# Mutating a minibinder against a Siminovitchvirus DUF2493 protein

The target is a DUF2493 domain-containing protein from Siminovitchvirus.

Target sequence: MRVLCTGSRDFKNVDMVIDALLELPADSVIIHGGAKGLDKIVDIIARQLGFEVEEYKAEWKGDKREGLYRNSQMLHEGKPEYGLGFRSKLNSKGTNDMLMKMGQAGIPHKIYNDF

Starting minibinder: MSPERRRGIEEAIYVKRELEVAKNAYDEWEEYAEEAREKAEESGNEEDEEIFRDRLEVLEQAQEAYERAKRKYKRAIRDLGLEDDDVDLEELLQ

Computed backbone of the complex, before any changes:
Amino acid sequence: MRVLCTGSRDFKNVDMVIDALLELPADSVIIHGGAKGLDKIVDIIARQLGFEVEEYKAEWKGDKREGLYRNSQMLHEGKPEYGLGFRSKLNSKGTNDMLMKMGQAGIPHKIYNDF
Amino acid sequence: MSPERRRGIEEAIYVKRELEVAKNAYDEWEEYAEEAREKAEESGNEEDEEIFRDRLEVLEQAQEAYERAKRKYKRAIRDLGLEDDDVDLEELLQ
């Protein structure tokens, strides 16, 4: 199952990520944006669990539009079948944009709230 | 075997896997934080120091996850009337 993971740069709850990934089929492919925070936690844990990982990095730091372009790339090229959203207390435009795009594409997703 | 005991064994199996993942995550983030510490010491710049501090925060969360998983597993094994040994839980289900 192709699973897109999205979450804020300030997300740090390792337990939630472990629990979420352990529920996935063993042959899943994990797709993430290569950012700090959630994406890095997912990258490490998914690889330890033996998942295939596909990373879609934004081209340069500091351009907020690059994060949105990267989100579109994950959707259209990554072809996710399912999504996992990880939220902290701080609102995240990138995470909200990714969840909105998945919803508009009819991709089912689950949201984990660390607040 | 009673349904209650079967459910207890199944829970212990799940928690044992959770413990293994949490331990591996903790070990990995320990190395990851050490890498950042060495780089910050070498460069002396603030950007590398911030990366190190960020990785320490995640390492603390990974340590807490590992300690919590250890307590869960110890409780699950005790509830089954077993010692905290290398028990083959899968064999018990059969």
């Amino acid at each position: 199952m192709r699973v897109l993971c999205t979450g804020s740069r300030d997300f740090k709850n390792v337990d939630m990520v472990i629990d979420a990934l352990l529920e996935l089929p063993a042959d899943s492919v994990i797709i993430h944006g290569g950012a700090k925070g959630l994406d890095k936690i997912v990258d490490i844990i998914a690889r330890q669990l033996g998942f295939e990982v596909e990373e879609y990095k934004a081209e340069w730091k500091g351009d907020k539009r690059e994060g949105l372009y990267r989100n579109s790339q994950m959707l259209h090229e990554g072809k996710p079948e399912y999504g996992l959203g990880f939220r902290s207390k701080l609102n995240s435009k990138g995470t909200n944009d990714m969840l909105m795009k998945m919803g508009q594409a009819g991709i089912p997703h689950k949201i984990y709230n660390d607040f | 075997m009673s349904p209650e005991r079967r459910r207890g064994i199944e829970e212990a199996i799940y928690v044992k896997r959770e413990l293994e993942v949490a331990k591996n995550a903790y070990d990995e983030w320990e190395e990851y934080a050490e890498e950042a510490r060495e780089k910050a010491e070498e460069s002396g710049n603030e950007e590398d120091e911030e990366i190190f501090r960020d990785r320490l925060e995640v390492l603390e969360q990974a340590q807490e996850a590992y300690e919590r998983a250890k307590r869960k597993y110890k409780r699950a094994i005790r509830d089954l009337g077993l010692e905290d040994d290398d028990v083959d839980l899968e064999e018990l289900l059969q």

Every structure and binding effect described here is a computed prediction, not a measurement.

## 1. V58→F and Q61→T

In predicted binding, V58→F with Q61→T loses to the baseline, our starting design. Both positions lie on the binder's second helix, where V58 rests against target K12 and I41, and Q61 against K12. The variant cannot be placed reliably on the target, so its contacts offer no explanation.

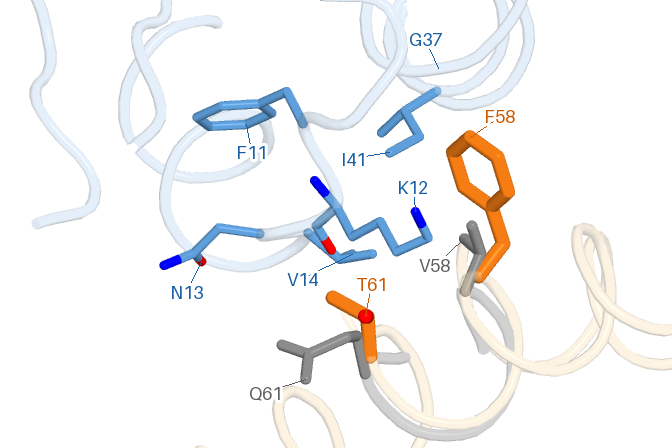
V58→F and Q61→T overlaid on the baseline pose near target K12 and I41, with old side chains gray, new ones orange and target residues blue. Only one of the repeated predictions is pictured each time, with dashes for its possible hydrogen bonds; a bond that most other predictions lack is treated as absent in the text.

## 2. V58→M and A65→K

Think of V58→M with A65→K as a large downgrade to predicted binding. Binder A65 sits against target D15, so lysine looks like a natural charge partner, while methionine keeps position 58 hydrophobic. Both are longer than the residues they replace and may not fit, but no dependable pose emerges to check this.

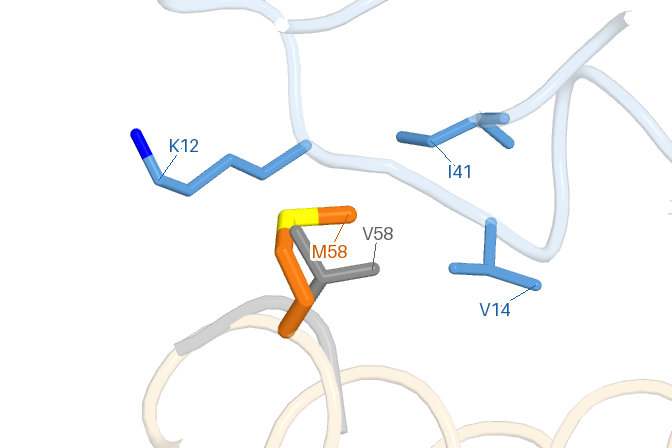
V58→M overlaid on the baseline pose beside target K12, V14 and I41.

## 3. D54→Q, E57→I and Q61→E

With D54→Q, E57→I and Q61→E, the binder is expected to bind much more weakly than the baseline. All three positions border target K12: D54 grazes it, E57 forms a salt bridge and Q61 leans against it. The mutations remove two acids and add one farther along the helix. With the new pose uncertain, the cause stays open.

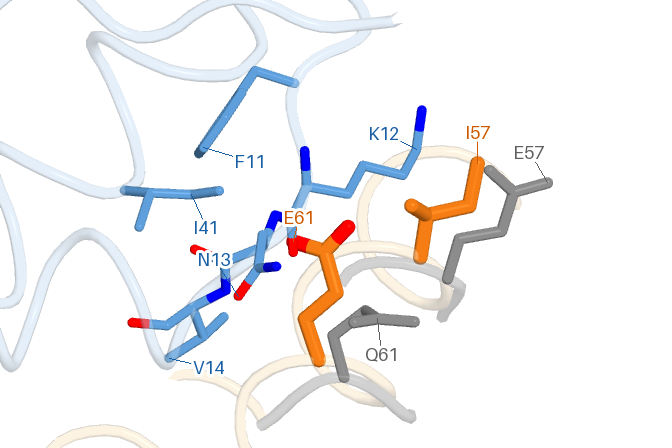
Q61→E and E57→I overlaid on the baseline pose near target K12 and V14.

## 4. W29→F

W29→F is strongly favorable for modelled binding. On the binder's first helix, tryptophan touches target K40, I41 and I44. Phenylalanine keeps both isoleucines and trades K40 for V14. The smaller, wholly nonpolar ring probably settles better into this hydrophobic patch. This variant becomes the baseline.

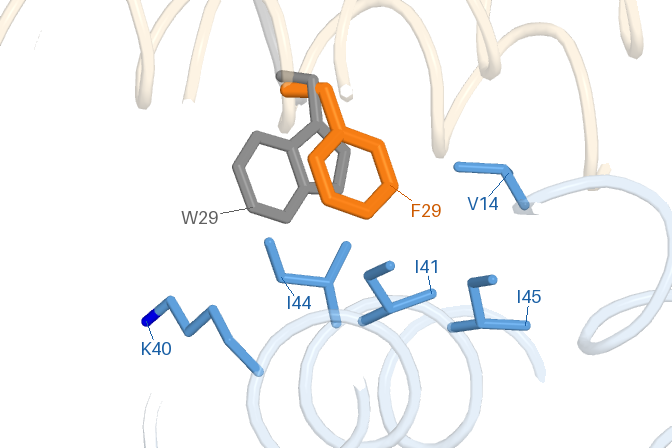
W29→F among target V14, K40, I41 and I44.

## 5. V21→L

Taken on its own, V21→L appears to weaken predicted binding sharply. Valine, on the first helix, contacts target I18 and L49, whereas leucine meets Q48 and L49. Binder R17 also loses its hydrogen bond to the target's L49 backbone, and binder N24 leaves target Q48. The longer side chain may be nudging this stretch of helix out of place.

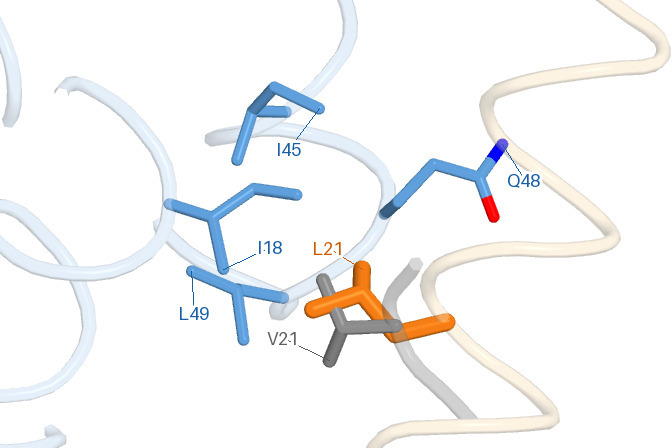
V21→L beside target I18, Q48 and L49.

## 6. Y14→K, V58→D and Q61→N

Per the model, Y14→K, V58→D and Q61→N together probably impair recognition badly. Binder position 14 gives up a faint touch with target L22, and N61 keeps target K12 but loses V14. D58 gains a salt bridge to K12 while abandoning target I41, and binder F29 slips off target V14. The new charge pairing may be poor compensation for the lost hydrophobic contact.

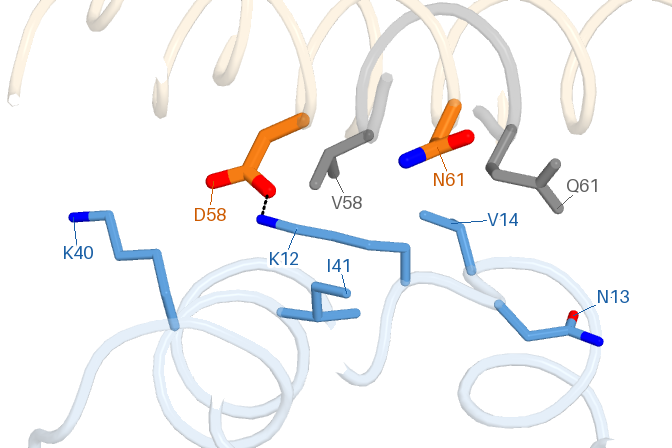
V58→D and Q61→N near target K12, V14 and I41.

## 7. R17→V and F29→L

Against the baseline, R17→V with F29→L is at a large disadvantage in computed binding. Valine cannot make arginine's hydrogen bond to the target's L49 backbone and only brushes target L22 and L49. Leucine at binder position 29 holds target I44 but loses V14 and I41, suggesting it cannot span the patch as the ring does. Either mutation could contribute.

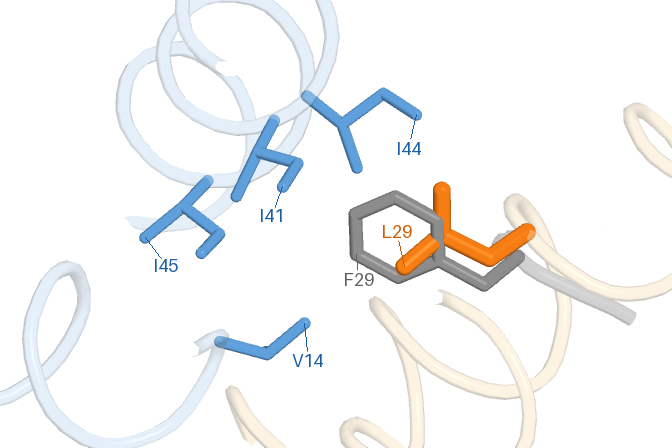
F29→L facing target V14, I41 and I44.

## 8. V58→F

Think of V58→F, this time alone, as a downgrade to predicted binding. The ring keeps target K12 and I41 and adds G37. Elsewhere, binder D54 gains a salt bridge to target K12, but binder Q61 loses target V14 and binder R17 loses its backbone hydrogen bond. The extra bulk seems to disturb the overall fit.

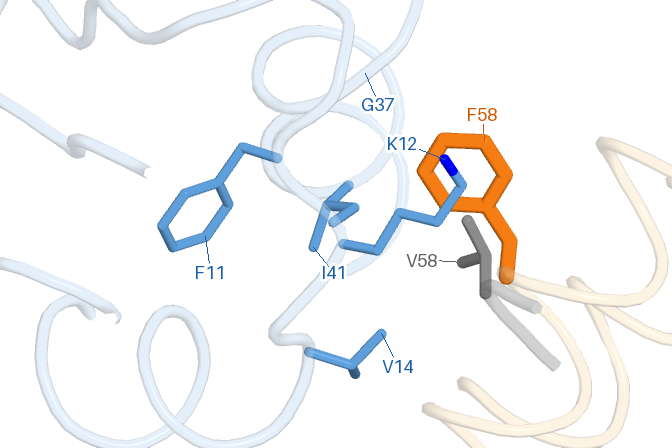
V58→F beside target K12, G37 and I41.

## 9. V58→I and Q61→S

Carrying V58→I and Q61→S, the binder is predicted to bind more strongly than the baseline. Isoleucine retains valine's contacts with target K12 and I41. Serine still touches target V14 and now hydrogen-bonds to the backbone of K12 and V14, while binder D54 gains a salt bridge to K12.

A short hydroxyl side chain plausibly lets the helix sit close to the target backbone, though neither mutation can claim the gain alone. Both carry forward.

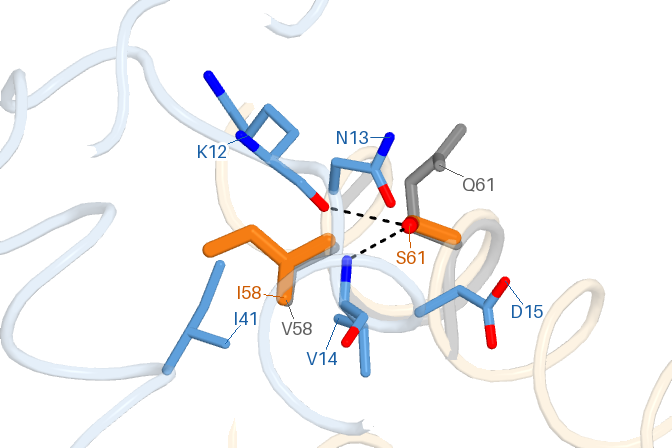
Q61→S and V58→I near target K12, V14 and I41.

## 10. V21→T, D27→P and I51→D

The combination of V21→T, D27→P and I51→D is favorable for modelled binding. Threonine, similar in shape to valine, keeps target L49 and swaps I18 for I45. Binder position 27 has no lasting target contact before or after. On the second helix, D51 forms a salt bridge with target K36, where isoleucine had no steady partner.

Binder F29 also reaches target I45. In exchange, binder N24 loses target Q48, binder R68 loses a salt bridge to target D19, and binder R55 ends up near the like-charged K36. The credit cannot be divided, and all three mutations join the baseline.

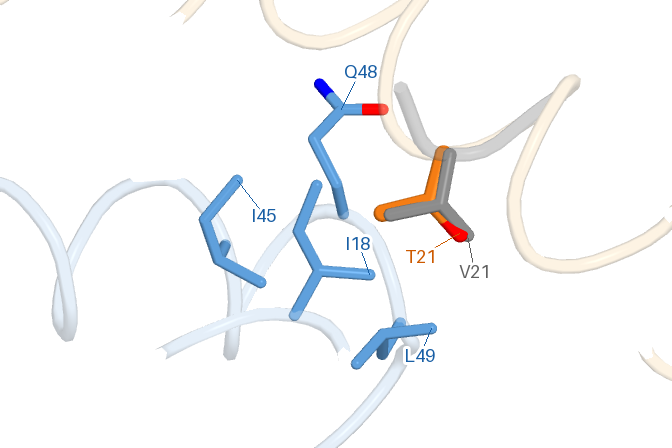
V21→T beside target I18, I45 and L49.

## 11. I58→K

By itself, I58→K appears to strongly disfavor binding in the prediction, and the variant has no trustworthy pose. Isoleucine lies against target K12 and I41. Lysine would bring a positive charge next to both another lysine and a hydrophobic side chain, a likely mismatch with each.

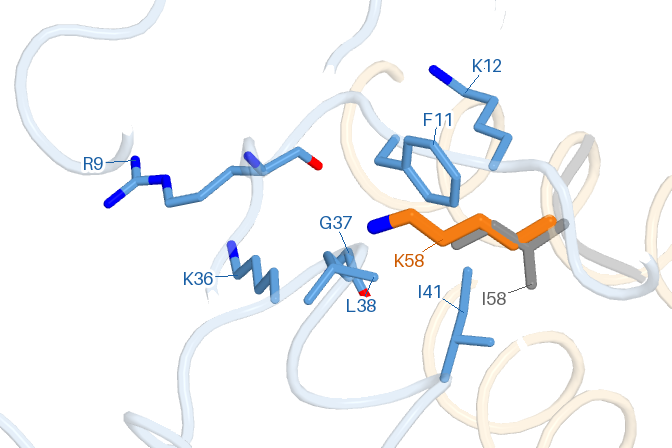
I58→K overlaid on the baseline pose near target K12, K36 and I41.

## 12. F29→Y, D51→I and I58→V

According to the model, F29→Y, D51→I and I58→V probably do major harm to recognition. Tyrosine keeps the ring's contacts with target V14, I41, I44 and I45 and adds a hydrogen bond to the I41 backbone. V58 keeps isoleucine's partners, while I51 forfeits the salt bridge to target K36. That loss, or the cost of burying a hydroxyl, may matter, but the contacts don't fully explain so large a drop.

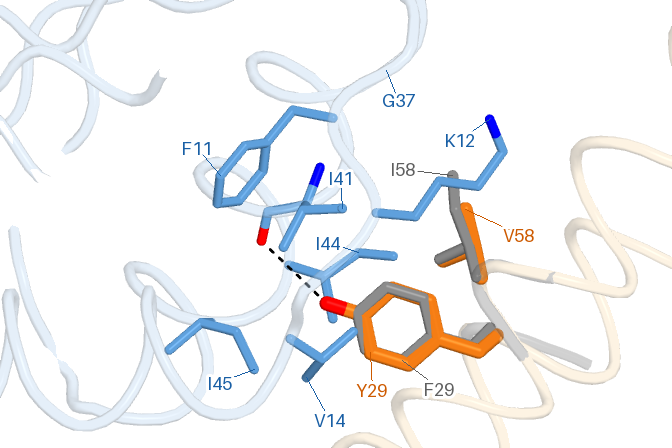
F29→Y and I58→V among target K12, V14, I41, I44 and I45.

## 13. A25→L and R55→E

Comparing A25→L and R55→E with the baseline, the predicted binding advantage goes to the baseline. Alanine on the first helix only grazes the target, whereas leucine engages its I18, I44, I45 and Q48. E55 replaces a repulsion with target K36 by a salt bridge to target K40.

Both look attractive, yet binder T21 loses target I45 and binder E28 loses its hydrogen bond to target Q48. Leucine may be wedging the helices apart, though it is not tested alone.

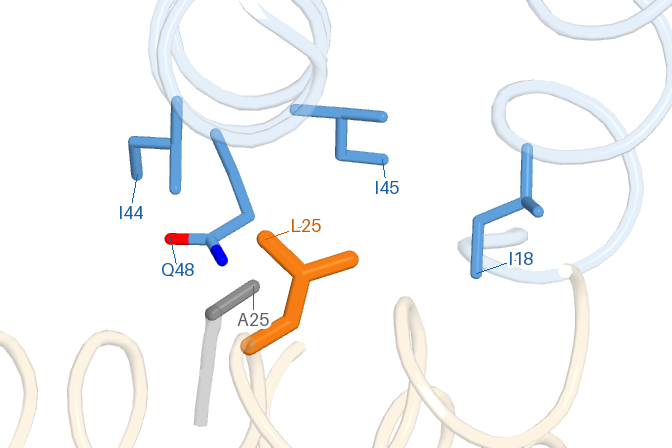
A25→L facing target I18, I44, I45 and Q48.

## 14. E18→Q, E57→D and S61→Q

Think of E18→Q, E57→D and S61→Q as roughly neutral for predicted binding. Binder E18 sits near the target's acidic D15 and D19, and glutamine replaces that repulsion with a hydrogen bond to D19. D57 touches target K12 without the salt bridge, and Q61 touches target K12 and V14 without serine's backbone hydrogen bonds. Gains and losses may cancel, and the baseline stays.

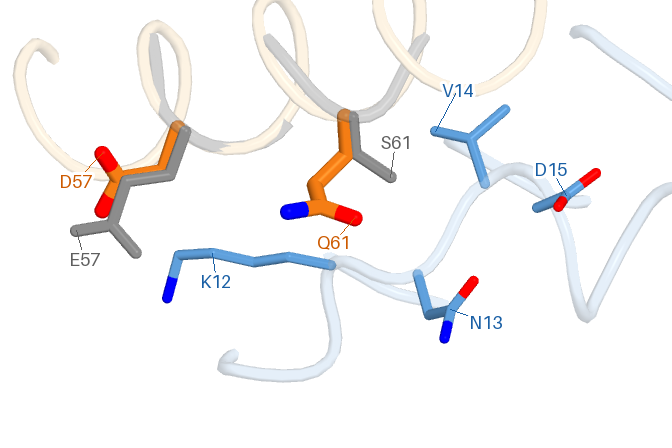
S61→Q and E57→D near target K12 and V14.

## 15. A22→V

With A22→V, the binder is expected to bind about as strongly as the baseline. Valine turns a glancing touch with target I18 into a fuller contact. Binder T21, N24 and A25 settle against target Q48, while binder E28 loses its hydrogen bond there. The modest extra bulk seems tolerated, but it is not kept.

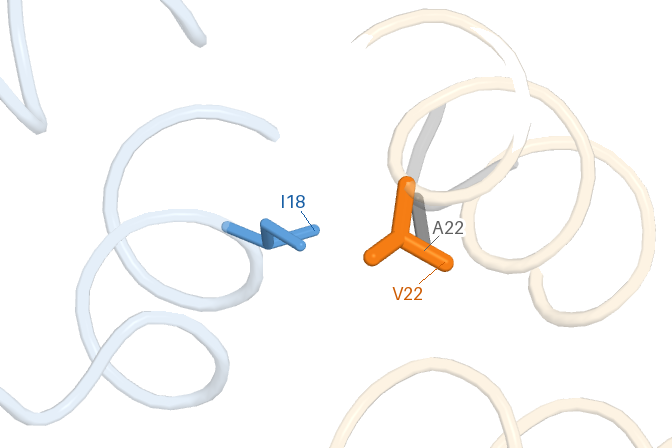
A22→V beside target I18.

## 16. R17→I, A22→P and E28→R

Together, R17→I, A22→P and E28→R are highly unfavorable for computed binding. In the baseline, binder R17 hydrogen-bonds to the target's L49 backbone, A22 grazes target I18, and E28 contacts target I44 and Q48. Proline could kink the first helix amid these contacts, and the charge reversal could also hurt. No reliable pose is available to tell.

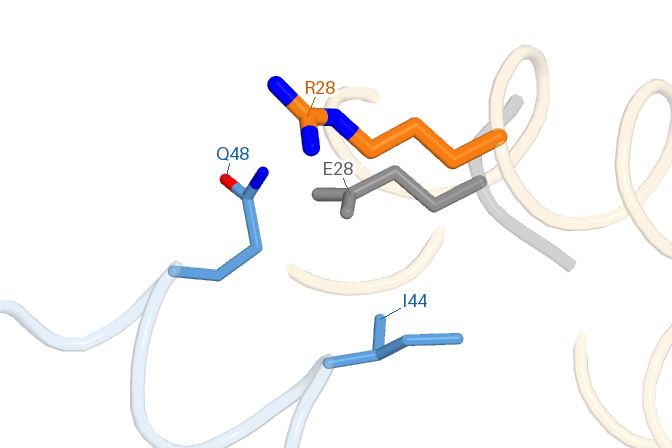
E28→R overlaid on the baseline pose near target I44 and Q48.

## 17. E57→L

In isolation, E57→L appears neutral for predicted binding. Leucine gives up the salt bridge to target K12 but still lies against that residue. Lysine has a long nonpolar stem, so contact there may serve as well as pairing with its charge. The baseline keeps E57.

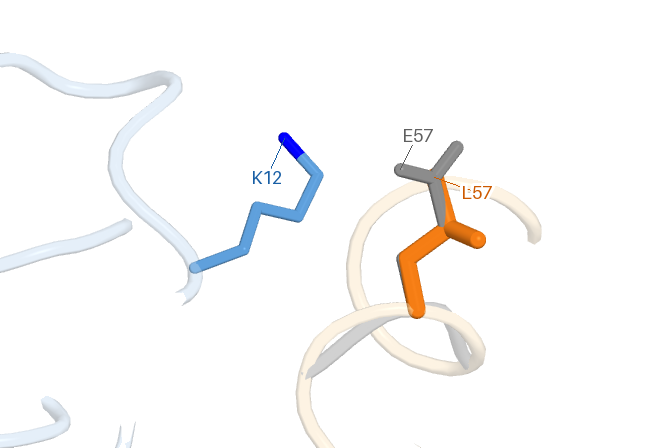
E57→L beside target K12.

## 18. R17→L

Per the model, R17→L probably leaves recognition intact. Arginine touches target L22 and hydrogen-bonds to the L49 backbone, while leucine nestles against both residues. Hydrophobic contact apparently substitutes for the hydrogen bond, which suggests that losing this bond does not alone explain the earlier setbacks. The baseline keeps R17.

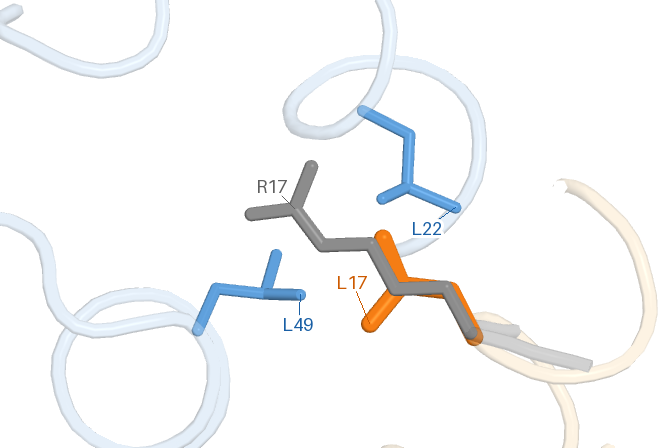
R17→L beside target L22 and L49.

## 19. D51→I, I58→V and L59→A

D51→I, I58→V and L59→A trail the baseline in predicted binding. I51 loses touch with target K36, V58 retains target K12 and I41, and binder position 59 has no steady target partner either way. Binder T21 also loses target I45.

Variant 12 shares the first two mutations, which hints that D51, I58 or both are worth keeping. Its steeper fall may reflect Y29, though A59 clouds the comparison.

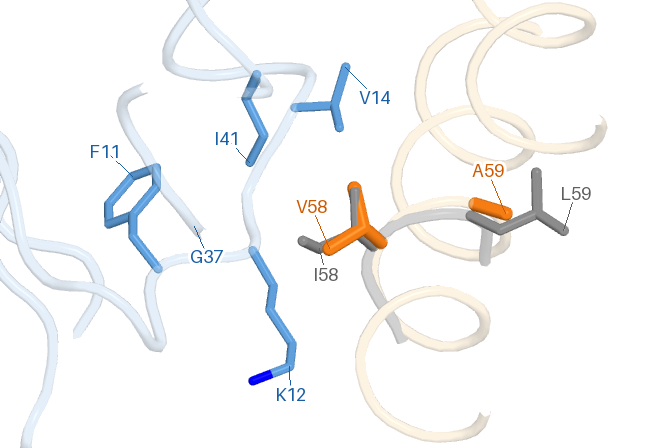
I58→V and L59→A near target K12, G37 and I41.

## What this target wants from a binder

The best design is variant 10, carrying V21→T, D27→P, W29→F, I51→D, V58→I and Q61→S. It has a confidently modelled interface and is predicted to bind far better than the starting design.

Final sequence: MSPERRRGIEEAIYVKRELETAKNAYPEFEEYAEEAREKAEESGNEEDEEDFRDRLEILESAQEAYERAKRKYKRAIRDLGLEDDDVDLEELLQ

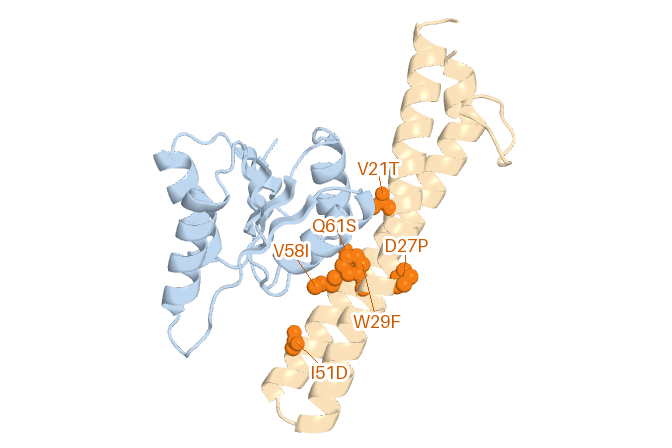
The final complex, with the target pale blue, the binder pale orange and side chains that differ from the start as orange spheres.

The predictions favor a close hydrophobic fit at the center. Phenylalanine at binder position 29 covers target V14, I41, I44 and I45, and is the only mutation to bring a gain on its own. Position 58, against target K12 and I41, suits a compact branched residue such as isoleucine. Position 21, by target L49, suits something small such as threonine or valine.

Around that center, the favored design pairs acids with the target's lysines (D51 with K36, D54 and E57 with K12) and binder R68 with target D15, while binder S61 hydrogen-bonds to the target backbone. These polar contacts are less firmly established as requirements: leucine serves about equally well at binder position 17 or 57, and glutamine returns at 61 in a neutral combination.

The predictions argue most directly against leucine at binder position 21, lysine or phenylalanine at 58, and a return to tryptophan at 29. Leucine or tyrosine at 29, aspartate or methionine at 58, leucine at 25 and proline at 22 are also suspect, though they appear only alongside other mutations. On this target, an added contact is no guarantee of better predicted binding, especially when neighboring residues lose theirs.